Editing a minibinder against a Streptomyces antibiotic biosynthesis monooxygenase

The target is an antibiotic biosynthesis monooxygenase from the Streptomyces violaceusniger group, or possibly one domain of it: MILRSWSARAPIGNTAAFLDTFKSSILPHMEGFPGYRGCYLLRREEDDQVHIQVLSLWNSPAAVEGFAGTDALTAVVSPAVADLMTDYDTEVRHETVVLDTVTGHDEDPATPKQEDPS

The starting minibinder is: SEEAELQRELLREFEREIDRIERGGKQPTKEDYEELIRILRKLAEAGLERAAELAIDFLRRAFRKGISLKEVVFFARMYLRKMRTSHEEQRRQ

Folding the sequences together gives this model.
């Protein structure tokens, strides 16, 4: 299982706009790719800035390559996101997950447990 | 193959529609979204279902949210790239 980490800084006043952009365009984009398991959107406030981190979980290196392309460490940053940031990662980090006690690493897909009939 | 040629033609049609919308320089209309989705349904039927359905779901949300022209074009081109990759993979197999 792969953790993909992207970080940025934004003026605190842009936090709500980023969350809206993330929910409306970024998250739907990620959720559709096979092997997506979920994500955390994290923040830490510092003076007049907020540090933002997006941690996404993927079943395998192949799954994350299907999402990110063959240059998998290049960040995907839309114009709306870029416009909100003071600075942001142009390259991401990938980490191998050796222990996950949060998401239930048994075999579940990228979404939390849902009882869909089909 | 005939399916591969259909995919290629539909991908070109999708790209032309994105380019037309971008050149318009205005917020995409409901009709613009409907045209993109119509082409994507044909792409799904032509064997690129997974990537085309992702794009359809995204565009429906984008319409409801009224995201900017630049965002629509950016993500539509990303989905075009993904569909082209799937097309090439199917061709090699």
């Amino acid at each position: 299982m792969i953790l993909r980490s992207w970080s940025a800084r934004a003026p605190i006043g842009n936090t709500a706009a980023f969350l809206d952009t993330f929910k409306s365009s970024i998250l739907p984009h990620m959720e559709g790719f096979p092997g997506y398991r979920g994500c955390y959107l994290l923040r830490r406030e510092e003076d007049d800035q907020v540090h933002i981190q997006v941690l996404s979980l993927w079943n395998s290196p192949a799954a994350v390559e299907g999402f990110a392309g063959t240059d998998a460490l290049t960040a995907v940053v839309s114009p709306a996101v870029a416009d909100l940031m003071t600075d942001y990662d142009t390259e991401v980090r990938h980490e191998t997950v050796v222990l996950d006690t949060v998401t239930g690493h048994d075999e579940d897909p990228a979404t939390p447990k849902q009882e869909d009939p089909s | 193959s005939e399916e591969a040629e259909l995919q290629r033609e539909l991908l070109r049609e999708f790209e032309r529609e994105i380019d037309r919308i971008e050149r318009g320089g205005k917020q995409p209309t409901k009709e613009d979204y409907e045209e993109l989705i119509r082409i994507l349904r044909k792409l799904a039927e032509a064997g690129l279902e997974r990537a085309a359905e992702l794009a359809i779901d995204f565009l429906r949300r984008a319409f409801r949210k009224g995201i900017s022209l630049k965002e629509v074009v950016f993500f539509a081109r990303m989905y075009l790239r993904k569909m082209r990759t799937s097309h090439e993979e199917q061709r090699r197999q």

All structures and outcomes here come from a structure prediction model rather than measurement, so real binding may differ.

The first design makes Leu54→Ile and Phe58→Leu in the binder's third helix, where the original residues rest on the target's Gly32 and Ser25, respectively. Predicted affinity stays about where it was. Ile54 now meets the target's Phe33 and Pro34, and Leu58 its His29 and Phe33, apparently trading one modest set of contacts for another. The starting design remains the parent sequence, the best so far and the basis for further edits.

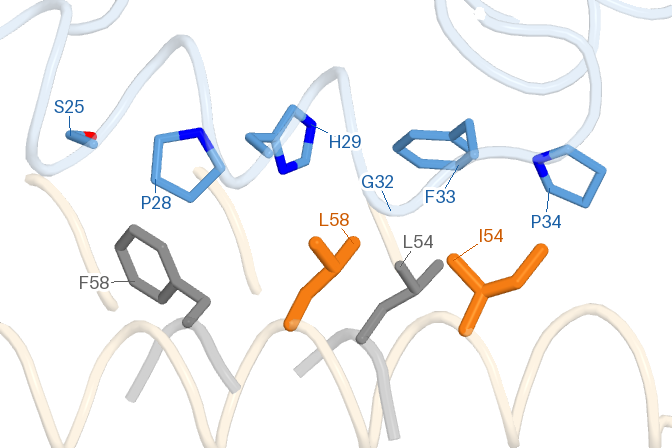
Leu54→Ile and Phe58→Leu near the target's Ser25, His29, Gly32, Phe33 and Pro34, with old side chains gray, new ones orange and target residues blue. Only one of the repeated predictions is pictured each time, with dashes for its possible hydrogen bonds; the text goes by what most predictions agree on, which may be fewer bonds.

Phe74→Ile, in the binder's fourth helix, replaces a ring lying across the target's loop of Val76, Val77 and Ser78 and the adjoining Pro79. Predicted affinity is greatly diminished, and the binder has no reliable placement. A short, branched side chain probably cannot cover this stretch as a flat ring does.

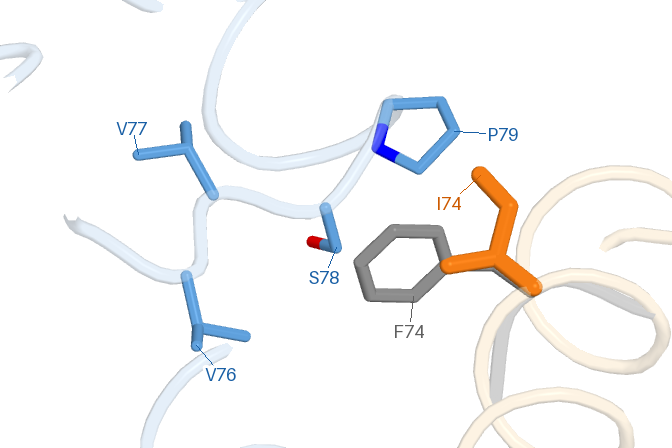
Phe74→Ile overlaid on the parent's pose, beside target residues Val76 to Pro79.

Lys70→Ile and Phe74→Leu change neighboring binder residues that both touch the target's Pro79. Together they loosen modeled binding severely, leaving no convincing complex. Losing the ring could be enough to explain this, though the lysine edit may contribute.

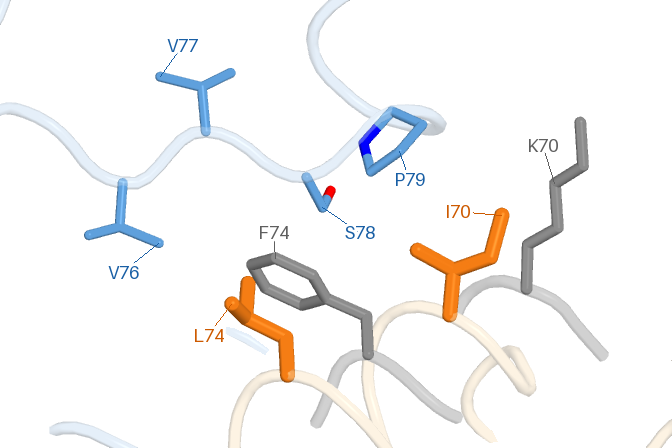
Lys70→Ile and Phe74→Leu beside target residues Val76 to Pro79.

Ser86→Ile changes a residue farther along the fourth helix that has no consistent contact with the target. It appears to enhance predicted binding, and this design becomes the parent sequence. Ile86 settles against the target's Pro34, plausibly supplying a nonpolar surface that serine lacks.

The binder also shifts. Its Arg81 gains hydrogen bonds to the target backbone at Phe67 and Ala68, and its Arg61 leaves Pro28 to bond with the backbone of Ser24. Binder Lys65 comes off Ser24, and binder Tyr79 loses its hydrogen bond to His29. The benefit may owe as much to this reseating as to the new contact.

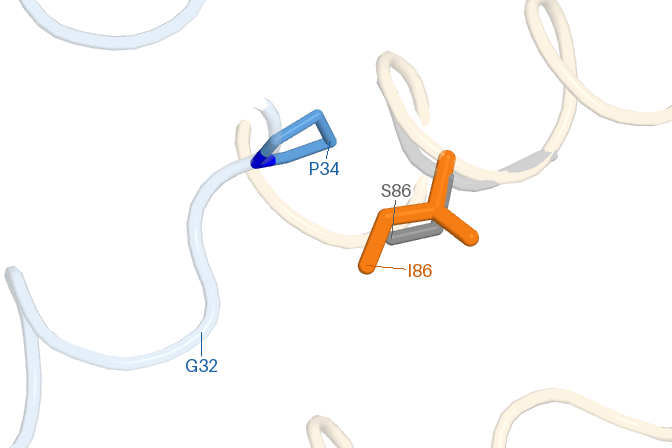
Ser86→Ile near the target's Gly32 and Pro34, with the old binder overlaid on the new pose.

Next come Lys65→Arg and Glu71→Thr. In the parent sequence, Lys65 forms a salt bridge with the target's Asp20, while Glu71 lies against Ala80 and hydrogen-bonds to its backbone and to Ser78. Predicted affinity falls far lower, with no dependable pose. Arginine keeps the positive charge, so the shorter, neutral threonine is the likelier culprit, although the pair does not separate them.

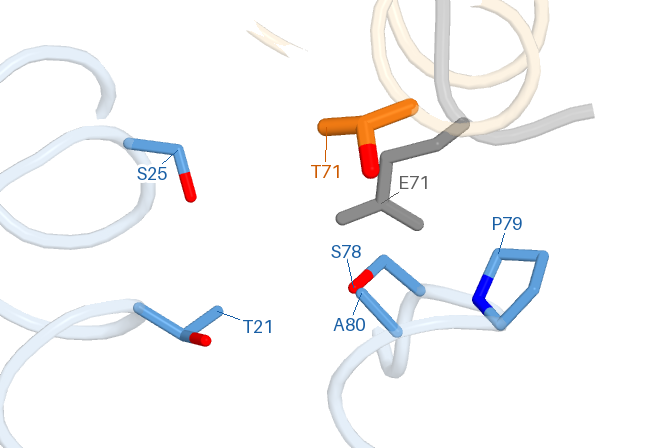
Glu71→Thr near the target's Ser78, Pro79 and Ala80.

Phe58→Leu returns alongside Arg61→Trp. Phe58 now only grazes the target's Ser25, whereas Arg61 rests on Ser24 and bonds to its backbone. Computed affinity is sharply reduced, and the binder's position becomes uncertain. Leu58 was tolerated in the earlier setting, which casts suspicion on fitting a rigid indole where a flexible arginine lay.

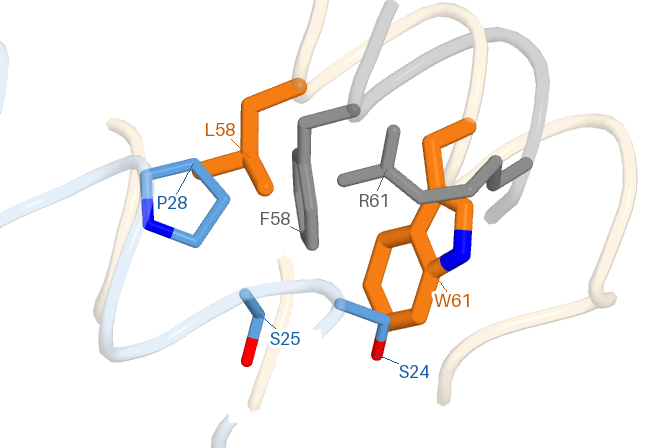
Phe58→Leu and Arg61→Trp near the target's Ser24, Ser25 and Pro28.

Arg61→Tyr and Glu71→Met alter the binder's polar links to the target's Ser24 and to its Ser78 and Ala80, respectively. The pair greatly loosens predicted binding, and no credible pose emerges. Methionine is a poor substitute for a carboxylate as a hydrogen bond acceptor, but tyrosine may share the blame.

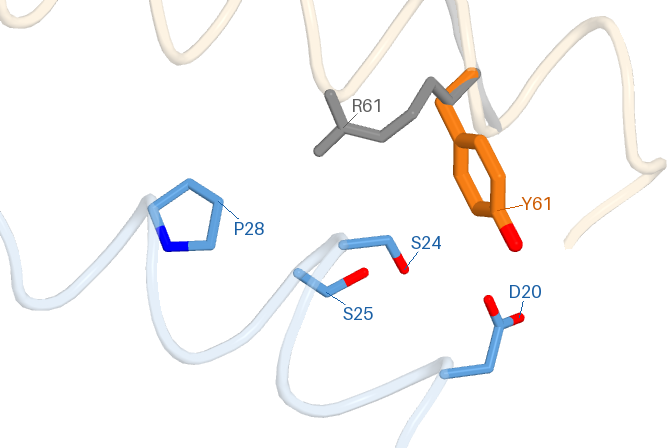
Arg61→Tyr overlaid on the parent's pose, near the target's Asp20, Ser24, Ser25 and Pro28.

Arg50→Leu replaces a third-helix residue that just brushes the target's Glu31 and Gly32, and Glu89→Asp shortens a fourth-helix residue with no stable partner. These appear to impair modeled binding. Leu50 reaches the target's Pro34 and Asp89 stays unengaged, but the binder slips back toward its starting contacts, with Arg61 and Arg81 giving up their backbone hydrogen bonds. The added nonpolar contact seemingly does not pay for that shift.

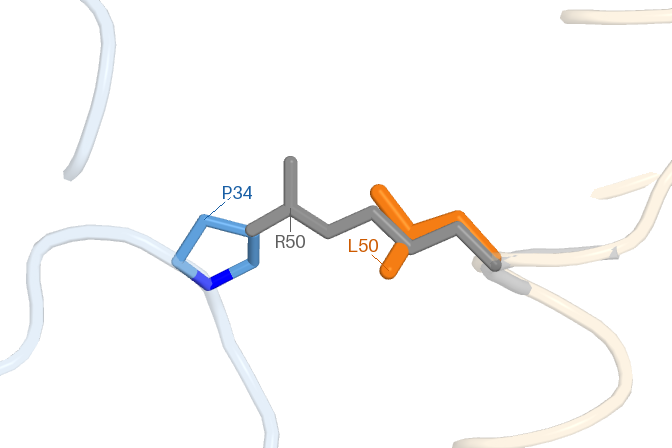
Arg50→Leu beside the target's Pro34, with the old binder overlaid on the new pose.

Phe74→Leu and Phe75→Met replace adjacent binder rings, the first covering the target's Val76 to Pro79 and the second touching Ser25, Ile26, His29 and Ser78. Expected affinity ends up much lower, without a well-defined complex. Leu74 has failed in another pairing, so this says little about Met75 itself.

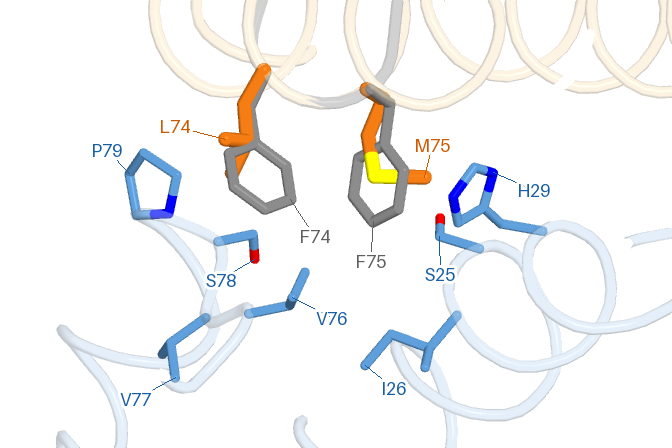
Phe74→Leu and Phe75→Met overlaid on the parent's pose, near the target's Ser25, Ile26, His29 and Val76 to Pro79.

Phe74→Ile is now paired with Tyr79→Trp, changing both the ring on the target's Val76 loop and the ring against its His29. Predicted affinity is heavily diminished, and the binder finds no settled position. Ile74 alone did the same earlier, so we learn only that Trp79 does not rescue it.

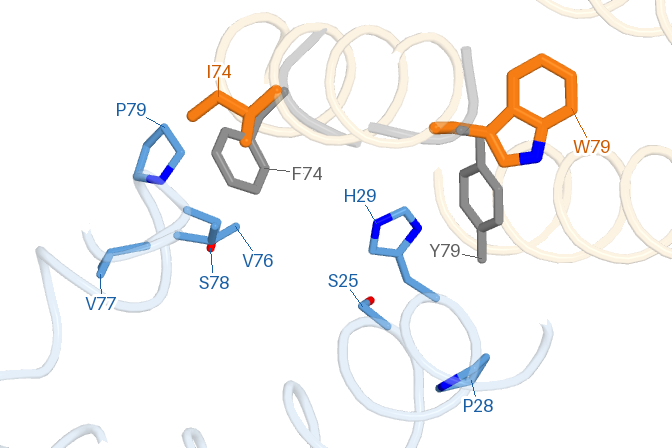
Phe74→Ile and Tyr79→Trp overlaid on the parent's pose, near the target's His29 and Val76 to Pro79.

Arg61→His and Arg81→Met replace the binder arginines that bond to the target backbone, the first at Ser24 and the second at Phe67 and Ala68. The edits loosen predicted binding. His61 preserves the Ser24 bond and adds contact with Pro28, while Met81 makes no lasting contact. The cost probably lies at position 81, since methionine cannot donate hydrogen bonds to backbone carbonyls, although histidine's effect is not isolated.

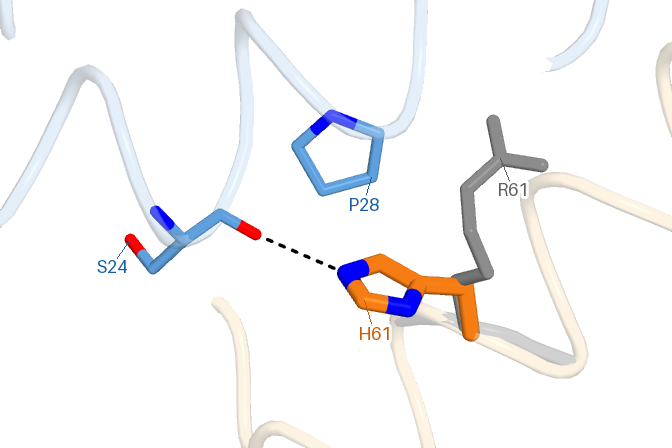
Arg61→His near the target's Ser24 and Pro28, with the old binder overlaid on the new pose.

Arg50→Val and Phe58→Met change residues that only skim the target, at Glu31 and Gly32 and at Ser25, respectively. They appear to impair modeled binding badly. Neither replacement holds a contact, binder Phe75 leaves the target's Ile26, and binder Arg81 loses its backbone bonds. The slight original contacts hardly explain so large a drop; these positions may help set how the helices sit.

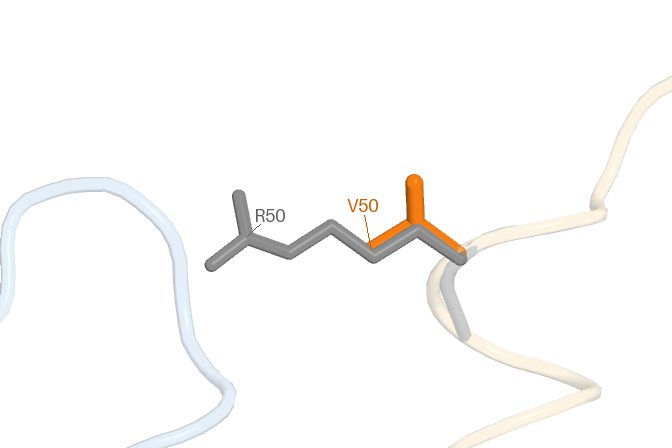
Arg50→Val with the old binder overlaid on the new pose and no target residue close enough to draw.

Lys70→Arg and Phe74→His revisit the binder residues that meet at the target's Pro79. Predicted affinity is far lower, and no trustworthy pose remains. The edits keep a positive charge and a ring, but histidine is smaller and more polar than phenylalanine and probably suits the valine and proline surface poorly. Arginine's share is unknown.

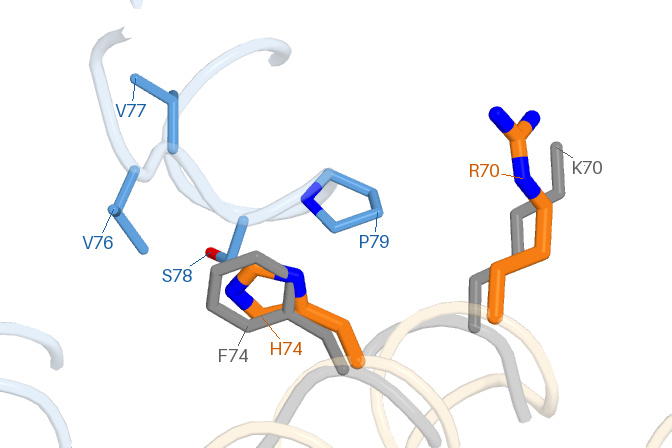
Lys70→Arg and Phe74→His beside target residues Val76 to Pro79.

Phe74→Trp, on its own, enlarges the ring lying over the target's Val76 to Pro79. Computed affinity is diminished. Trp74 does keep the binder docked and touches the same residues, so the contacts do not explain the loss. A large, nonpolar aromatic face seems to be what this site needs, with phenylalanine perhaps the closer fit.

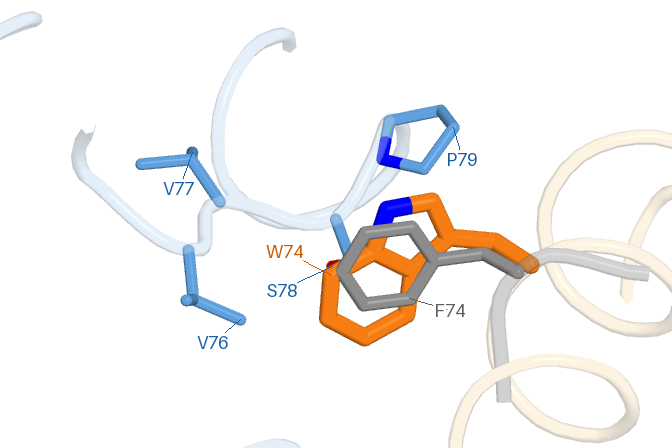
Phe74→Trp beside target residues Val76 to Pro79.

Glu71→Gln swaps a carboxylate for an amide where the binder hydrogen-bonds to the target's Ser78 and Ala80. This loosens predicted binding drastically and leaves the pose unresolved. Since the size barely changes, the charged acceptor itself likely matters: it can engage both a serine hydroxyl and the backbone NH exposed at the start of a target helix. That would also fit the threonine and methionine results.

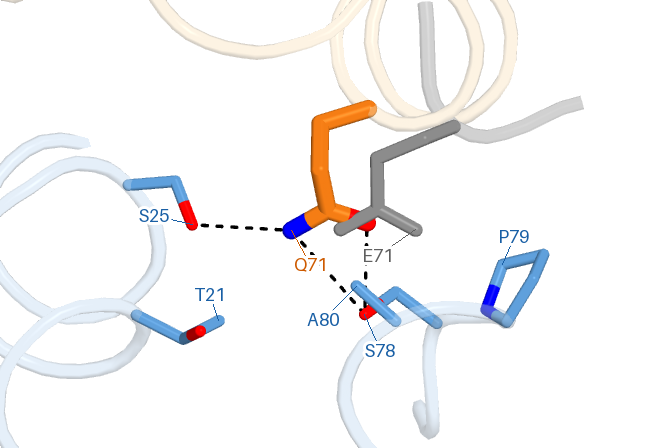
Glu71→Gln near the target's Ser78, Pro79 and Ala80.

Phe58→Leu is combined with Glu89→Leu, changing one residue that grazes the target's Ser25 and another with no regular contact. The combination appears to impair predicted binding severely. Leu58 still only brushes Ser25, Leu89 reaches Pro34, and binder Lys82 picks up Gly32. However, binder Phe75 loses the target's His29, and Arg81 loses its bond to Ala68. Extra contact at the edge may come at the center's expense, though neither edit can be singled out.

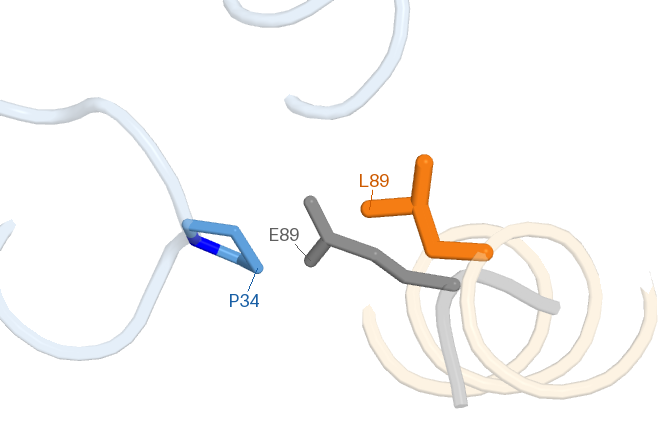
Glu89→Leu beside the target's Pro34.

Tyr79→Phe removes the hydroxyl from the binder ring that rests on the target's His29. Modeled affinity comes out lower. Phe79 still touches His29, but binder Phe75 loses Ile26, and Arg81 loses its backbone bonds. The hydroxyl has no hydrogen bond to the target in the parent sequence, so its role may be indirect, perhaps in positioning the helix.

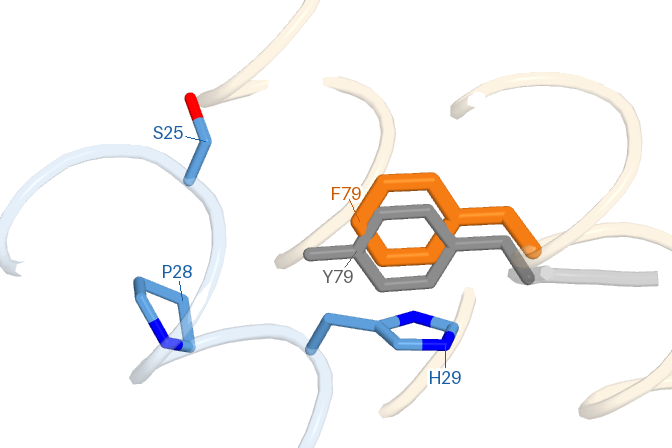
Tyr79→Phe near the target's Ser25, Pro28 and His29.

Phe74→Ser and Met78→Gln change the ring on the target's Val76 loop and, a helical turn away, the methionine spanning its His29 and Val76. Predicted affinity is greatly diminished, with no reliable docking. Both edits make a nonpolar patch polar, but given the other results at position 74, serine alone could account for this.

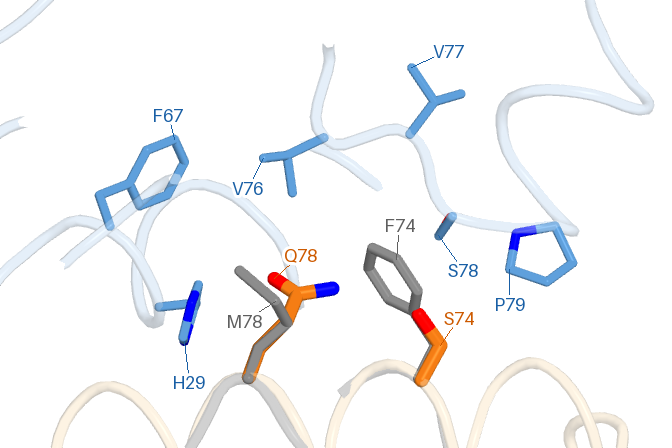
Phe74→Ser and Met78→Gln overlaid on the parent's pose, near the target's His29, Phe67 and Val76 to Pro79.

Phe75→Met is now paired with Lys82→Met. In the parent sequence, Phe75 touches the target's Ser25, Ile26, His29 and Ser78, while Lys82 lies against His29 and Phe33 and bonds to the backbone of His29 and Glu31. The edits tighten predicted binding greatly, and both are carried forward.

Met75 touches only His29, Met82 fits against His29, Gly32 and Phe33, and the backbone of binder Met78 gains a hydrogen bond to His29. Flexible, nonpolar side chains may let the helix nestle around the histidine while avoiding the cost of partly burying a lysine. Neither edit can take the credit alone, but the result suggests that Leu74 was the trouble in the earlier design containing Met75.

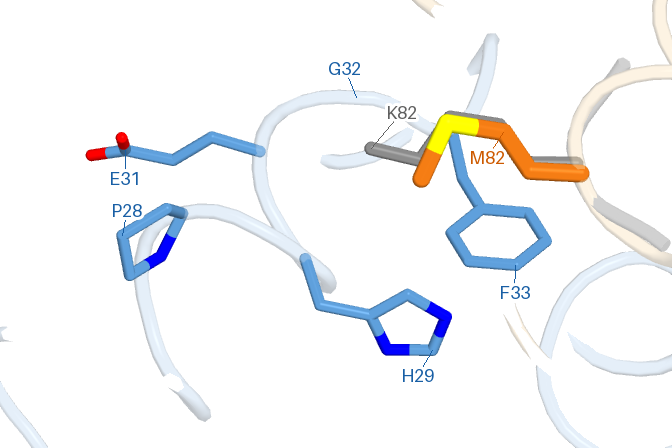
Lys82→Met near the target's His29, Glu31, Gly32 and Phe33.

The best design overall thus carries Phe75→Met, Lys82→Met and Ser86→Ile. It is predicted to bind far better than the starting design, with a confidently modeled interface.

Its sequence is: SEEAELQRELLREFEREIDRIERGGKQPTKEDYEELIRILRKLAEAGLERAAELAIDFLRRAFRKGISLKEVVFMARMYLRMMRTIHEEQRRQ

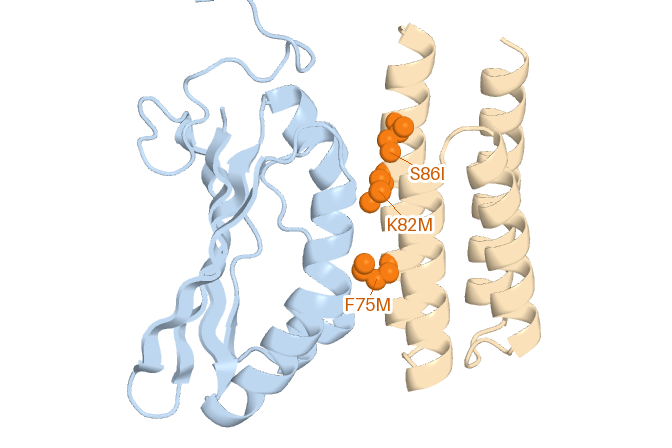
The whole final complex, with the target pale blue, the binder pale orange and side chains that differ from the start as orange spheres.

For this target, the predictions favor an interface carried mainly by the binder's fourth helix. The clearest preferences are for phenylalanine at binder position 74, covering the target's Val76 to Pro79, and glutamate at 71, bonding to Ser78 and Ala80. Around the target's His29, they favor methionines at 75 and 82 as a pair, with Met78 and Tyr79 retained. A nonpolar isoleucine at 86 suits the target's Pro34, and arginine at 81 supplies hydrogen bonds to the backbone of Phe67 and Ala68. Binder Lys70 on Pro79 and Arg61 by Ser24 and Ser25 complete the rim, though neither was edited alone.

The predictions argue against smaller, polar or bulkier replacements for Phe74, against neutralizing Glu71, and against removing the hydroxyl of Tyr79. Designs that add leucine at 50 or 89 also fare worse despite reaching Pro34. A new contact seems worth having only when the central packing and the bonds from Arg81 survive it.